Researcher: The target is a bacterial HTH marR-type domain-containing protein, possibly just one domain of it, and the binder is an 82-residue minibinder.

Target sequence: MPSQALATFIRSTFRSVWALELLLLIAGEGARSWSQAELVAALRASELIVARAIEELAAAGLVLIEQDMRVRFGPVSDDLRDMTAMTGALYARSPDKIRRMIVSAGTDGLTAFSDAFRIRKD

Starting design: MIERFFQYYKFKNEEEERRYYKKAARSLIREIFSLANKLEKAIKELIKSKDPDPDLITYILVLILQIMEVTELLIEVLKKLA

Structure prediction before any mutation:
């Protein structure tokens, strides 16, 4: 069983499996600076999906977007660094458990999906 | 929103920007169909099983979530083209 703190981190940080996999890829080569094209090739996902995942991870304080728009691992605190390491260990051990945690948090995604069809109000 | 911050700070004009978003929309539509095909295969597997693997159920739920995310991005792109 993951700790309650780790479970909260996973549920609040990753809105998609793509964001999770992107973080673990970047954290696994911690000193490496990645271009968006390299990340797109590695994840085999569309450019906009990767760009959205990068923005989400940067907003969570887990990656740094450099001046030339390259991306590297850059947790803003030791706590976030530790949570990332624990997430990676859990994923290696029980990948479907993390996927279920992301899916269960995605109940809010069903609400957001419904709202996205909303007609613009003027 | 996302692409403007990471890839395309330097659209020369509105026509180039629209061309980019049209390409992006087509890419997102293709991804939705790819995910939907995977979902169909997974559901057919589920229907055949008397004792379905919980990992198959998790996979199906992940695909649904992914389709929802790609659809949300597509709607945002279409709003920029309107």
């Amino acid at each position: 069983m993951p700790s309650q703190a780790l479970a909260t981190f996973i549920r609040s940080t990753f809105r998609s499996v793509w964001a999770l996999e992107l973080l673990l890829l970047i954290a696994g080569e911690g000193a490496r600076s990645w271009s968006q094209a390299e990340l797109v090739a590695a994840l085999r996902a569309s450019e906009l999906i990767v760009a959205r995942a990068i923005e989400e991870l940067a907003a969570a304080g887990l990656v740094l977007i450099e001046q030339d728009m390259r991306v590297r691992f850059g947790p803003v605190s030791d706590d976030l660094r530790d949570m990332t390491a624990m997430t990676g260990a859990l994923y290696a051990r029980s990948p479907d458990k993390i996927r279920r945690m992301i899916v269960s948090a995605g109940t809010d995604g069903l609400t957001a999906f419904s709202d996205a069809f909303r007609i613009r109000k003027d | 929103m996302i692409e403007r911050f990471f890839q395309y700070y330097k659209f020369k004009n509105e026509e180039e920007e629209r061309r980019y978003y049209k390409k992006a929309a087509r890419s997102l539509i293709r991804e939705i169909f790819s995910l939907a095909n995977k979902l169909e295969k997974a559901i057919k597997e589920l229907i055949k099983s008397k004792d379905p693997d919980p990992d198959l159920i998790t996979y199906i739920l992940v695909l649904i979530l992914q389709i929802m995310e790609v659809t949300e991005l597509l709607i945002e792109v279409l709003k920029k083209l309107a």

How does the binder sit?

Modeller: All structures and outcomes here are computed, and no affinity is measured. The binder's third helix supplies most of the interface. Its Thr58, Leu61, Val62 and Leu65 cover the target's stretch from Arg99 to Val103, while its Gln66, Glu69 and Val70 gather around target Trp18. Binder Glu72 forms a salt bridge with target Arg52. On the second helix, Ala24 rests against target Leu48 and Glu31 hydrogen-bonds to target Ser46. On the first, Phe6 touches target Met69.

Researcher: What does Y9R/A24Q do?

Modeller: It is predicted to improve binding and becomes the reference, the design on which further mutations are built and judged. Binder position 9, in a loop, has no steady target contact as either residue. Gln24 keeps the alanine's packing against target Leu48, and its longer, polar side chain adds a hydrogen bond to target Glu47. That bond is a plausible cause, though the mutations are not separated.

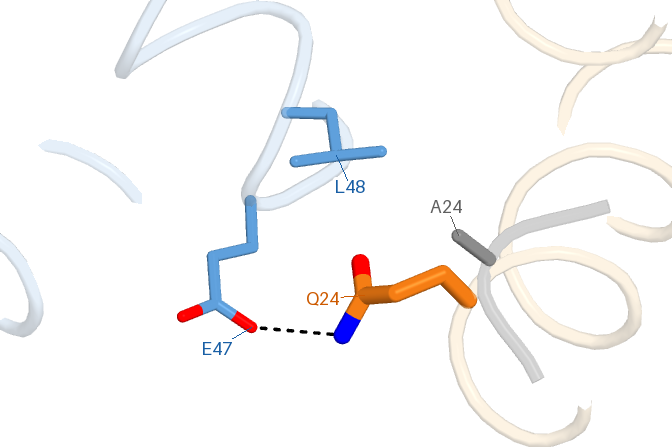
A24Q beside target Glu47 and Leu48, with the old side chain gray, the new one orange and target residues blue. Dashes in these pictures mark polar contacts in a single prediction; the text goes by what most predictions agree on, which may be fewer bonds.

Researcher: And Q66E/E69W/E72A?

Modeller: This variant is predicted to be severely damaging, and no reliable binding arrangement emerges. In the reference, binder Gln66 and Glu69 lie against target Trp18, and Glu72 pairs with target Arg52. Alanine cannot make that salt bridge, and the other mutations put new charge and bulk beside the tryptophan. Any of these could be responsible.

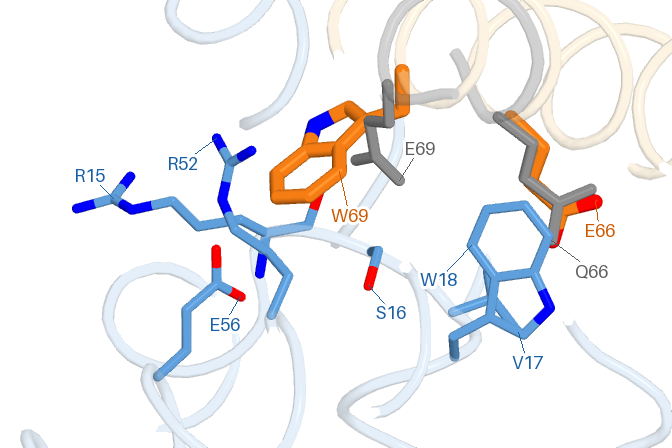
E69W and Q66E near target Trp18, Arg52 and Glu56.

Researcher: How does F5M/L28F/L65A compare?

Modeller: It scores below the reference. Binder Met5 adds packing on target Arg52 and a backbone hydrogen bond to target Glu55, Phe28 leans more firmly on target Ser46 and Leu48, and Ala65 still reaches target Val103. However, binder Gln24 and Glu31 lose their hydrogen bonds to target Glu47 and Ser46. The added contacts may not repay that loss along the second helix.

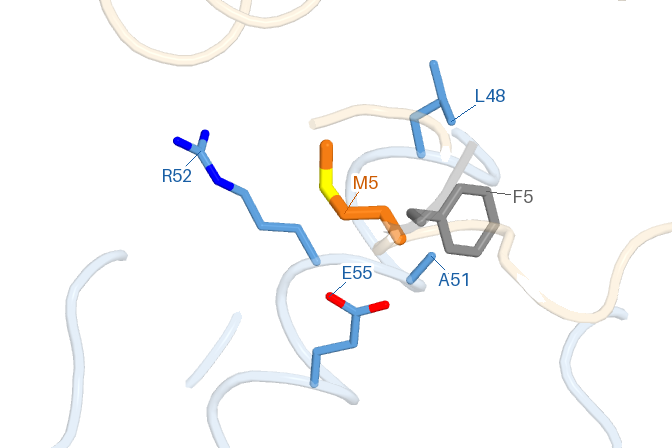
F5M with target Leu48, Ala51, Arg52 and Glu55.

Researcher: What about M1R/L35Y/D55R?

Modeller: The prediction is that it badly impairs binding, leaving the binder's placement uncertain. Binder Met1 has no steady contact to lose, but Leu35 packs on target Trp18, where tyrosine may be too large. Arginine at binder position 55 might attract target Asp96, yet target Arg100 is also nearby. The blame cannot be assigned to one mutation.

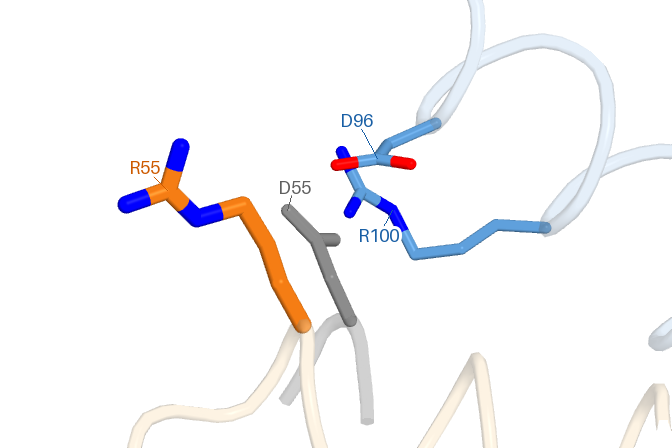
D55R near target Asp96 and Arg100.

Researcher: What happens with F6E?

Modeller: It is predicted to be harmless, with no gain, so the reference stays. In this reference binder Phe6 has no lasting hold on the target, and neither does glutamate. Binder Phe5 and Tyr8 pick up contacts with target Met69, which suggests the first helix can settle in several ways.

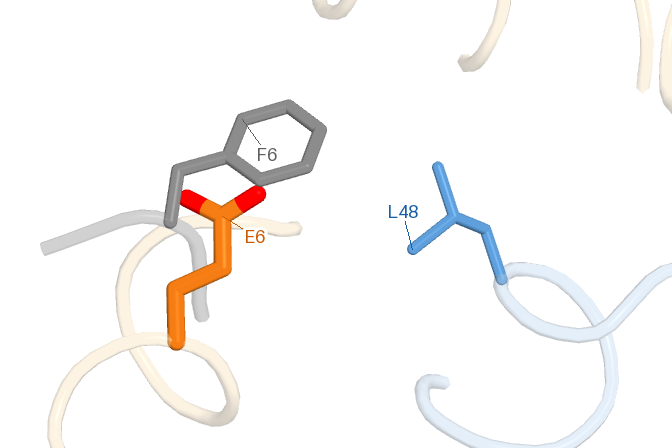
F6E with target Leu48.

Researcher: And Y20W/E69D?

Modeller: That pair is predicted to be harmful. Binder Trp20 packs on target Leu48, which tyrosine only grazes, and Asp69 gives up target Trp18 for a salt bridge with target Arg52. The binder shifts, losing Glu31's bonds to target Ser46 and Val62's contact with target Val17. Aspartate keeps the charge but may be too short to preserve the fit.

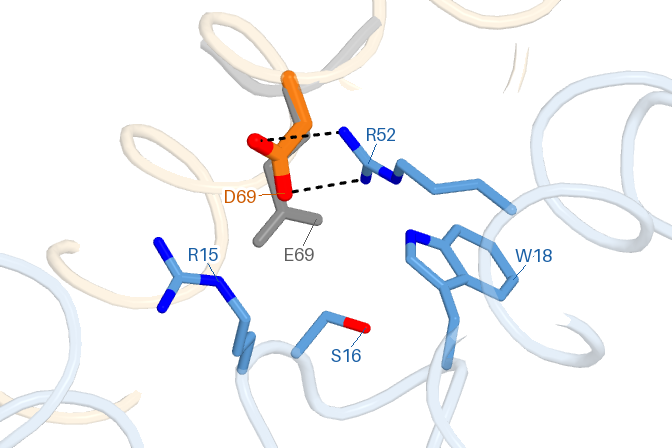
E69D among target Arg15, Ser16, Trp18 and Arg52.

Researcher: How does D55F fare?

Modeller: It is predicted to be tolerated, scoring about level, and is not kept. Phenylalanine still touches target Asp96 and removes a close pairing of negative charges. Meanwhile binder Glu31 exchanges its bonds to target Ser46 for packing on target Ile49, so gains and losses may cancel.

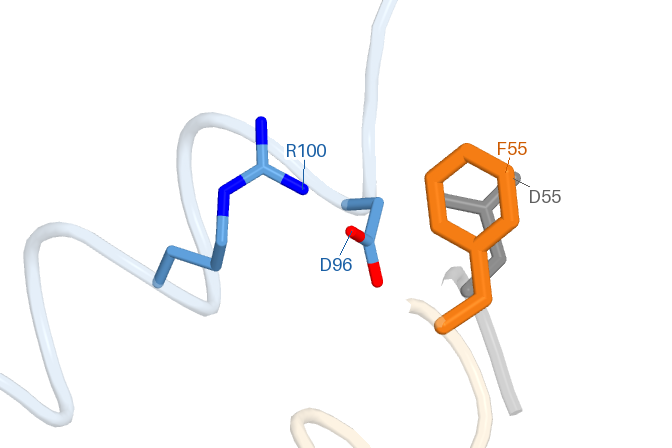
D55F beside target Asp96 and Arg100.

Researcher: What of V62W/L65Q/Q66F?

Modeller: It scores far below the reference, with no trustworthy complex to inspect. These are neighbouring third-helix positions: binder Val62 fits against target Val17 and Val103, Leu65 against Val103, and Gln66 against Trp18. Two new aromatic rings could crowd this surface, although the variant cannot separate their effects from the glutamine's.

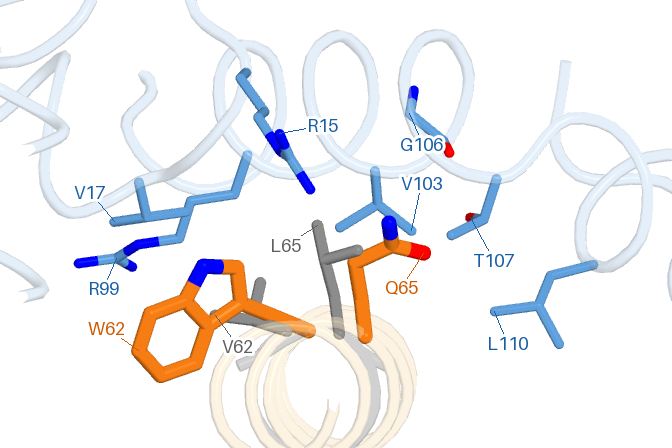
V62W and L65Q, laid onto the earlier design's pose, near target Val17, Arg99 and Val103.

Researcher: And L28Y/E69F?

Modeller: It is predicted to be very harmful, and the binder finds no convincing position. Binder Leu28 only brushes target Ser46 and Leu48, while Glu69 packs on target Trp18. A ring at 69 removes a negative charge near target Arg15 and Arg52, and tyrosine may not fit at 28. Both positions have been changed only alongside others, so the cause remains open.

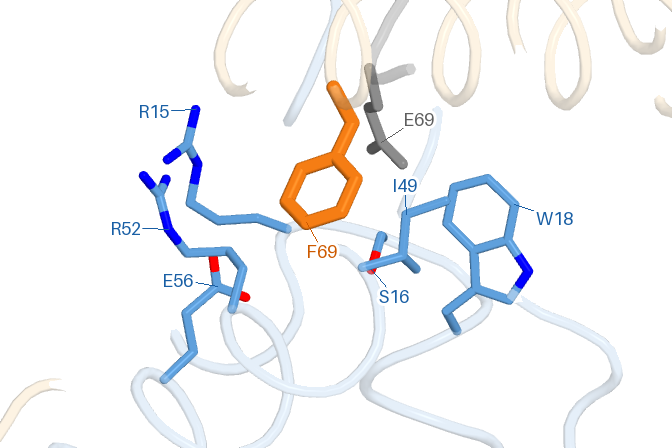
E69F with target Arg15, Ser16, Trp18 and Arg52.

Researcher: What does F5W/V62Q/L73D give?

Modeller: A large predicted impairment of binding, without a dependable model of the interface. In the reference, binder Phe5 touches target Glu55, Val62 meets target Val17 and Val103, and Leu73 covers target Leu48, Ile49 and Arg52. Putting an amide and a charge against those largely hydrophobic patches is probably costly, since polar groups would shed water without good replacement partners.

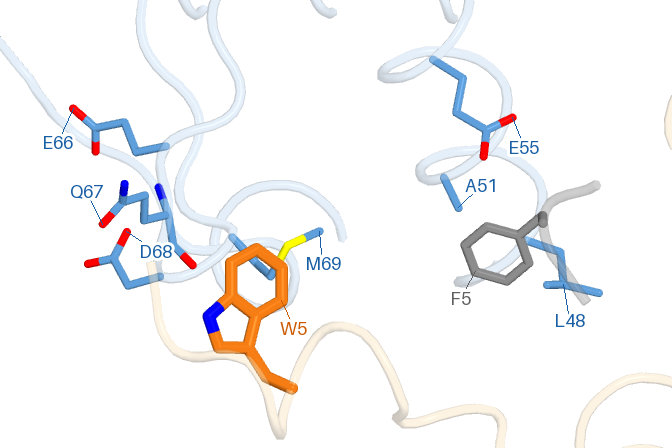
F5W, laid onto the earlier design's pose, near target Leu48, Ala51, Glu55 and Met69.

Researcher: What about L65Q alone?

Modeller: It is predicted to be advantageous and is carried forward. Binder Gln65 packs on target Val103 as leucine does. The gains appear elsewhere: binder Thr58 hydrogen-bonds to target Arg100, Glu31 packs on target Ser46, and Met68 meets target Leu110. The benefit may come from a subtle reseating of the binder. This also points to V62W or Q66F as the trouble in the earlier triple.

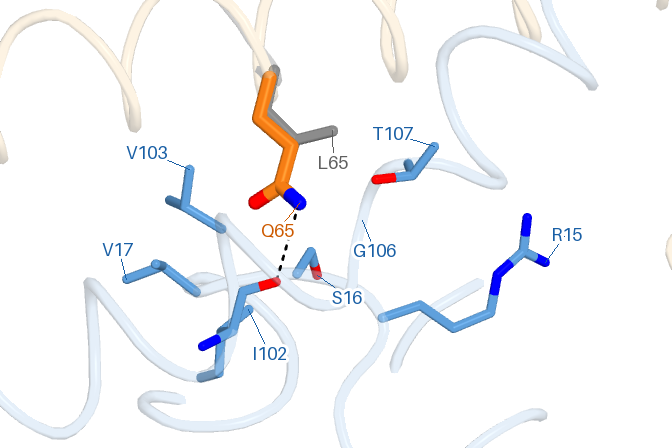
L65Q near target Arg15, Ile102 and Val103.

Researcher: And R4S/F5W?

Modeller: The pair is predicted to be harmless but no better, so it is left out. Binder Ser4 keeps arginine's contact with target Glu55 and adds a hydrogen bond. Trp5 trades phenylalanine's contacts with target Leu48 and Glu55 for target Gln36, Ala51, Ile54, Ile65 and Met69. Broader contact brings no evident gain here. Since tryptophan can be accommodated, V62Q and L73D look the likelier problems in its earlier appearance.

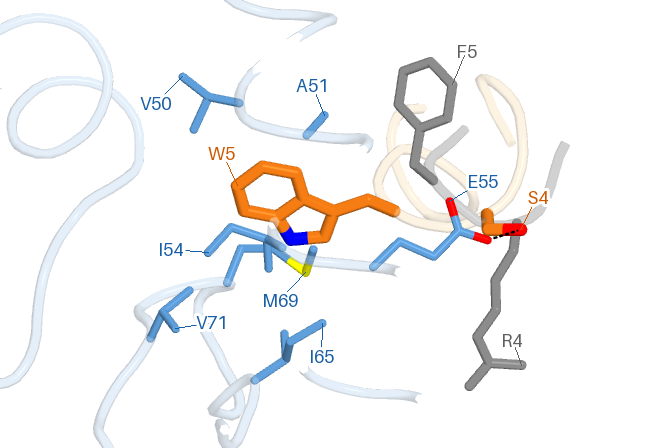
F5W and R4S near target Ala51, Ile54, Glu55, Ile65 and Met69.

Researcher: How does Y59D score?

Modeller: About the same as the reference, which stays. Binder Tyr59, on the third helix, makes no steady target contact. Aspartate brings a like charge close to target Asp96 without apparent penalty, perhaps because water screens it at the edge of the interface.

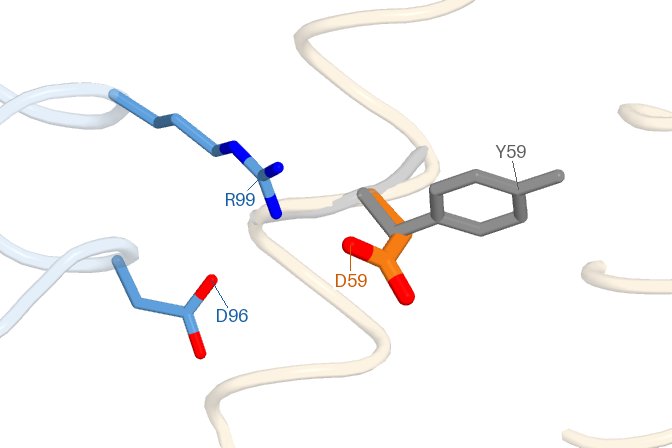
Y59D with target Asp96 and Arg99.

Researcher: And L28I/K79I?

Modeller: This variant is predicted to be damaging. Binder Ile28 skims target Ser46 and Leu48 much as leucine does, and position 79 has no steady contact either way. Yet binder Glu31 loses its packing on target Ser46, and Leu35 leaves target Trp18. Isoleucine's branching near the backbone could disturb the second helix, but the mutated residues' own contacts do not explain the drop.

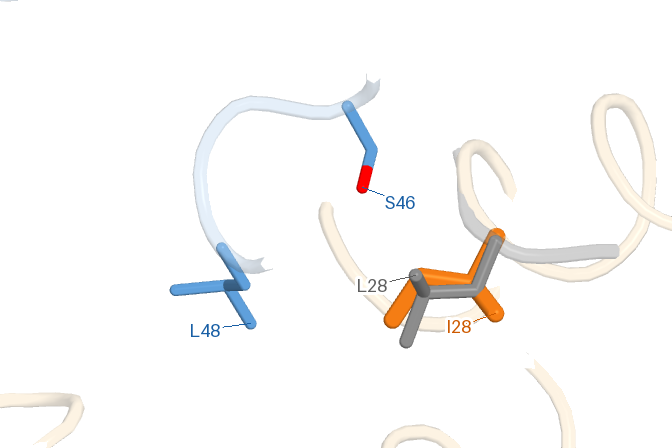
L28I beside target Ser46 and Leu48.

Researcher: What does Q65V do?

Modeller: It is predicted to be tolerated with no advantage, and Gln65 stays. Valine also packs on target Val103. Binder Phe5 gains contacts, while Leu35, Thr58 and Leu61 each lose one. Because valine matches glutamine, the earlier gain over leucine probably does not depend on an amide.

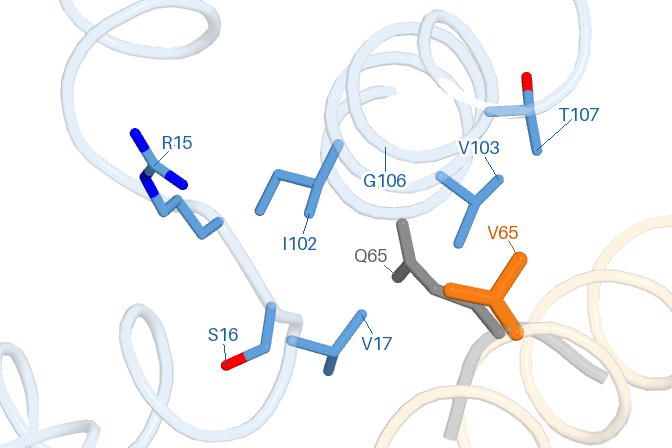
Q65V near target Arg15, Ile102 and Val103.

Researcher: And Q24F/Q65N?

Modeller: It scores far below the reference, and the predicted docking becomes unreliable. Phenylalanine at binder position 24 cannot make glutamine's hydrogen bond to target Glu47 and adds bulk beside target Leu48. Asparagine at 65 offers less nonpolar surface to target Val103 and favors helices less than glutamine. Either or both could matter.

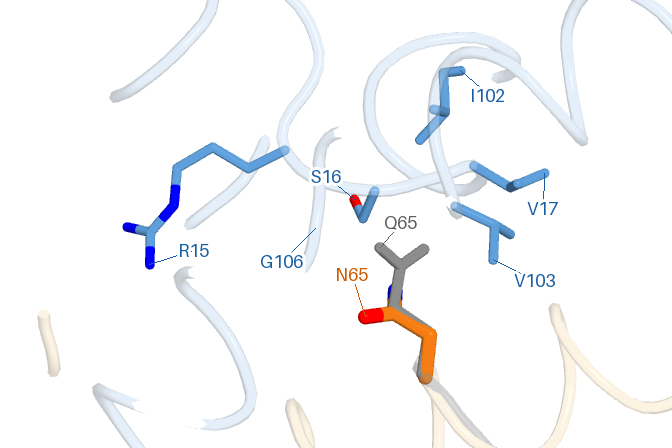
Q65N, laid onto the earlier design's pose, near target Arg15, Ile102 and Val103.

Researcher: What about E31Q/D55S?

Modeller: It is predicted to be helpful, and both mutations join the reference. Binder Gln31 keeps the hydrogen bonds to target Ser46 and adds packing on target Trp18. Ser55 replaces the repulsion from target Asp96 with a hydrogen bond. Neutral polar groups seem to suit both sites, though neither mutation is isolated. Removing the charge at 55 may not be enough, given that D55F is neutral.

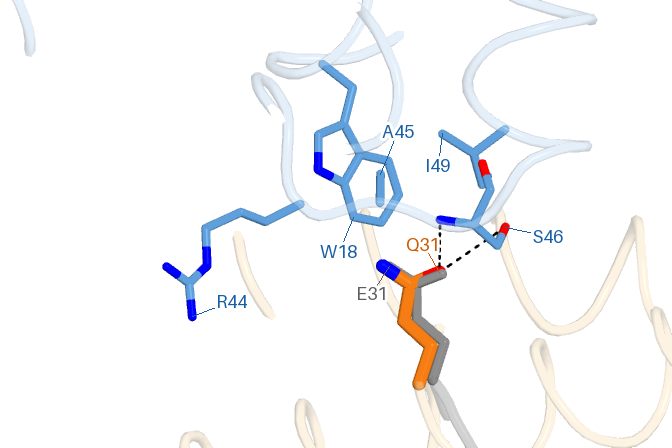
E31Q with target Trp18, Ala45, Ser46 and Ile49.

Researcher: How does Q7M/A42K/V70A fare?

Modeller: It scores above the reference and replaces it. Where binder Gln7 only grazes target Ala51, the more hydrophobic Met7 packs on target Ala51, Arg52 and Glu55, with a backbone hydrogen bond to Glu55. Binder position 42 remains without steady contact. Ala70 gives up valine's contact with target Trp18 and scarcely reaches target Ile49, which binder Leu28 now touches. Better anchoring of the first helix or extra room at 70 could explain the gain.

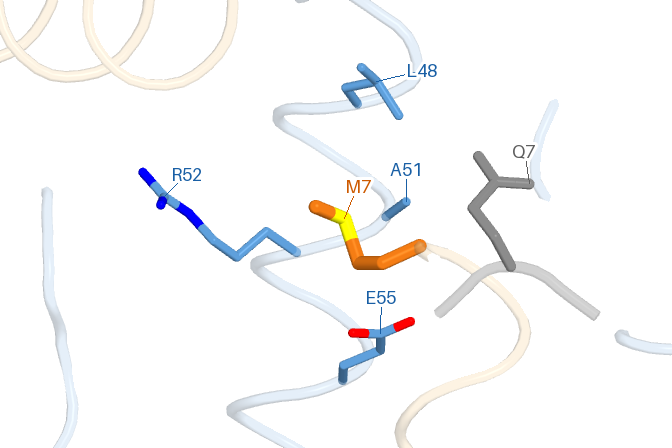
Q7M, with the old binder laid onto the new pose, near target Leu48, Ala51, Arg52 and Glu55.

Researcher: And E40A/I43Q/Y59D?

Modeller: It is predicted to be harmless, scores about level and is not adopted. Binder positions 40 and 43 have no steady target contact before or after. Asp59 now forms a salt bridge with target Arg99 but remains near target Asp96, so attraction and repulsion may offset each other. Binder Phe6 also loses part of its packing.

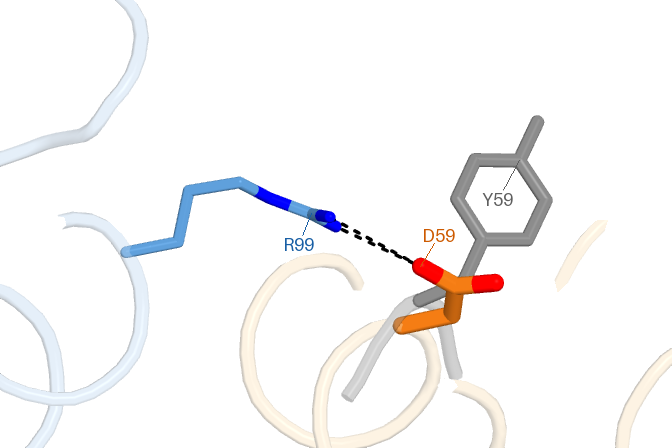
Y59D beside target Arg99.

Researcher: Which design is best overall?

Modeller: The one carrying Q7M/Y9R/A24Q/E31Q/A42K/D55S/L65Q/V70A. It scores far above the start, and its interface is predicted with confidence.

Final design: MIERFFMYRKFKNEEEERRYYKKQARSLIRQIFSLANKLEKKIKELIKSKDPDPSLITYILVLIQQIMEATELLIEVLKKLA

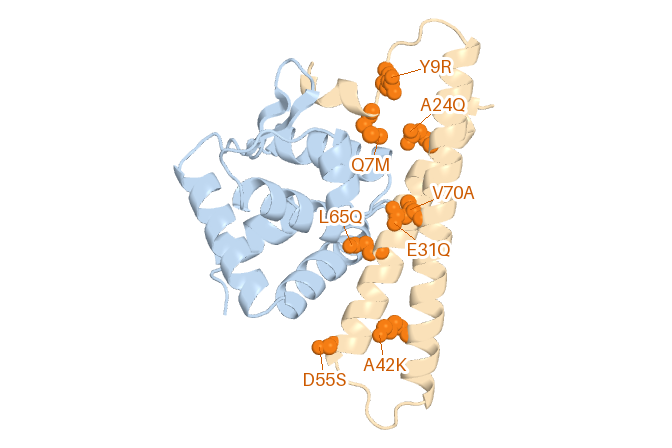
The whole final complex, with the target pale blue, the binder pale orange and side chains that differ from the start as orange spheres.

Researcher: What does this target want from a binder?

Modeller: The predictions favor hydrophobic packing bordered by well-placed polar groups. Target Trp18 is surrounded by binder Gln31, Leu35, Gln66 and Glu69. Binder Val62 meets target Val17 and Arg99, and Leu73 covers target Leu48, Ile49 and Arg52. Glu69 and Glu72 both form salt bridges with target Arg52, and Glu72 also reaches target Arg15, so acids suit that region.

Along the second helix, the models favor hydrogen-bonding side chains: binder Gln24 for target Glu47, supported by a salt bridge from Lys23, and Ser27 and Gln31 for target Ser46. On the third, Ser55 and Thr58 bond to target Asp96 and Arg100, while glutamine or valine serves at 65 against target Val103. The first helix adds hydrophobic contact, with Met7 on target Ala51 and Phe6 against target Ile54, Ile65, Met69 and Val71, although Phe6 is dispensable in an earlier reference.

The predictions argue against large rings at binder positions 24, 35, 62, 66 and 69, polar replacements for Val62 or Leu73, and giving up Leu28, Glu69 or Glu72. Those cautions come from combined mutations, so each is provisional. They also suggest that a new contact is worth having only if the rest of the interface stays seated.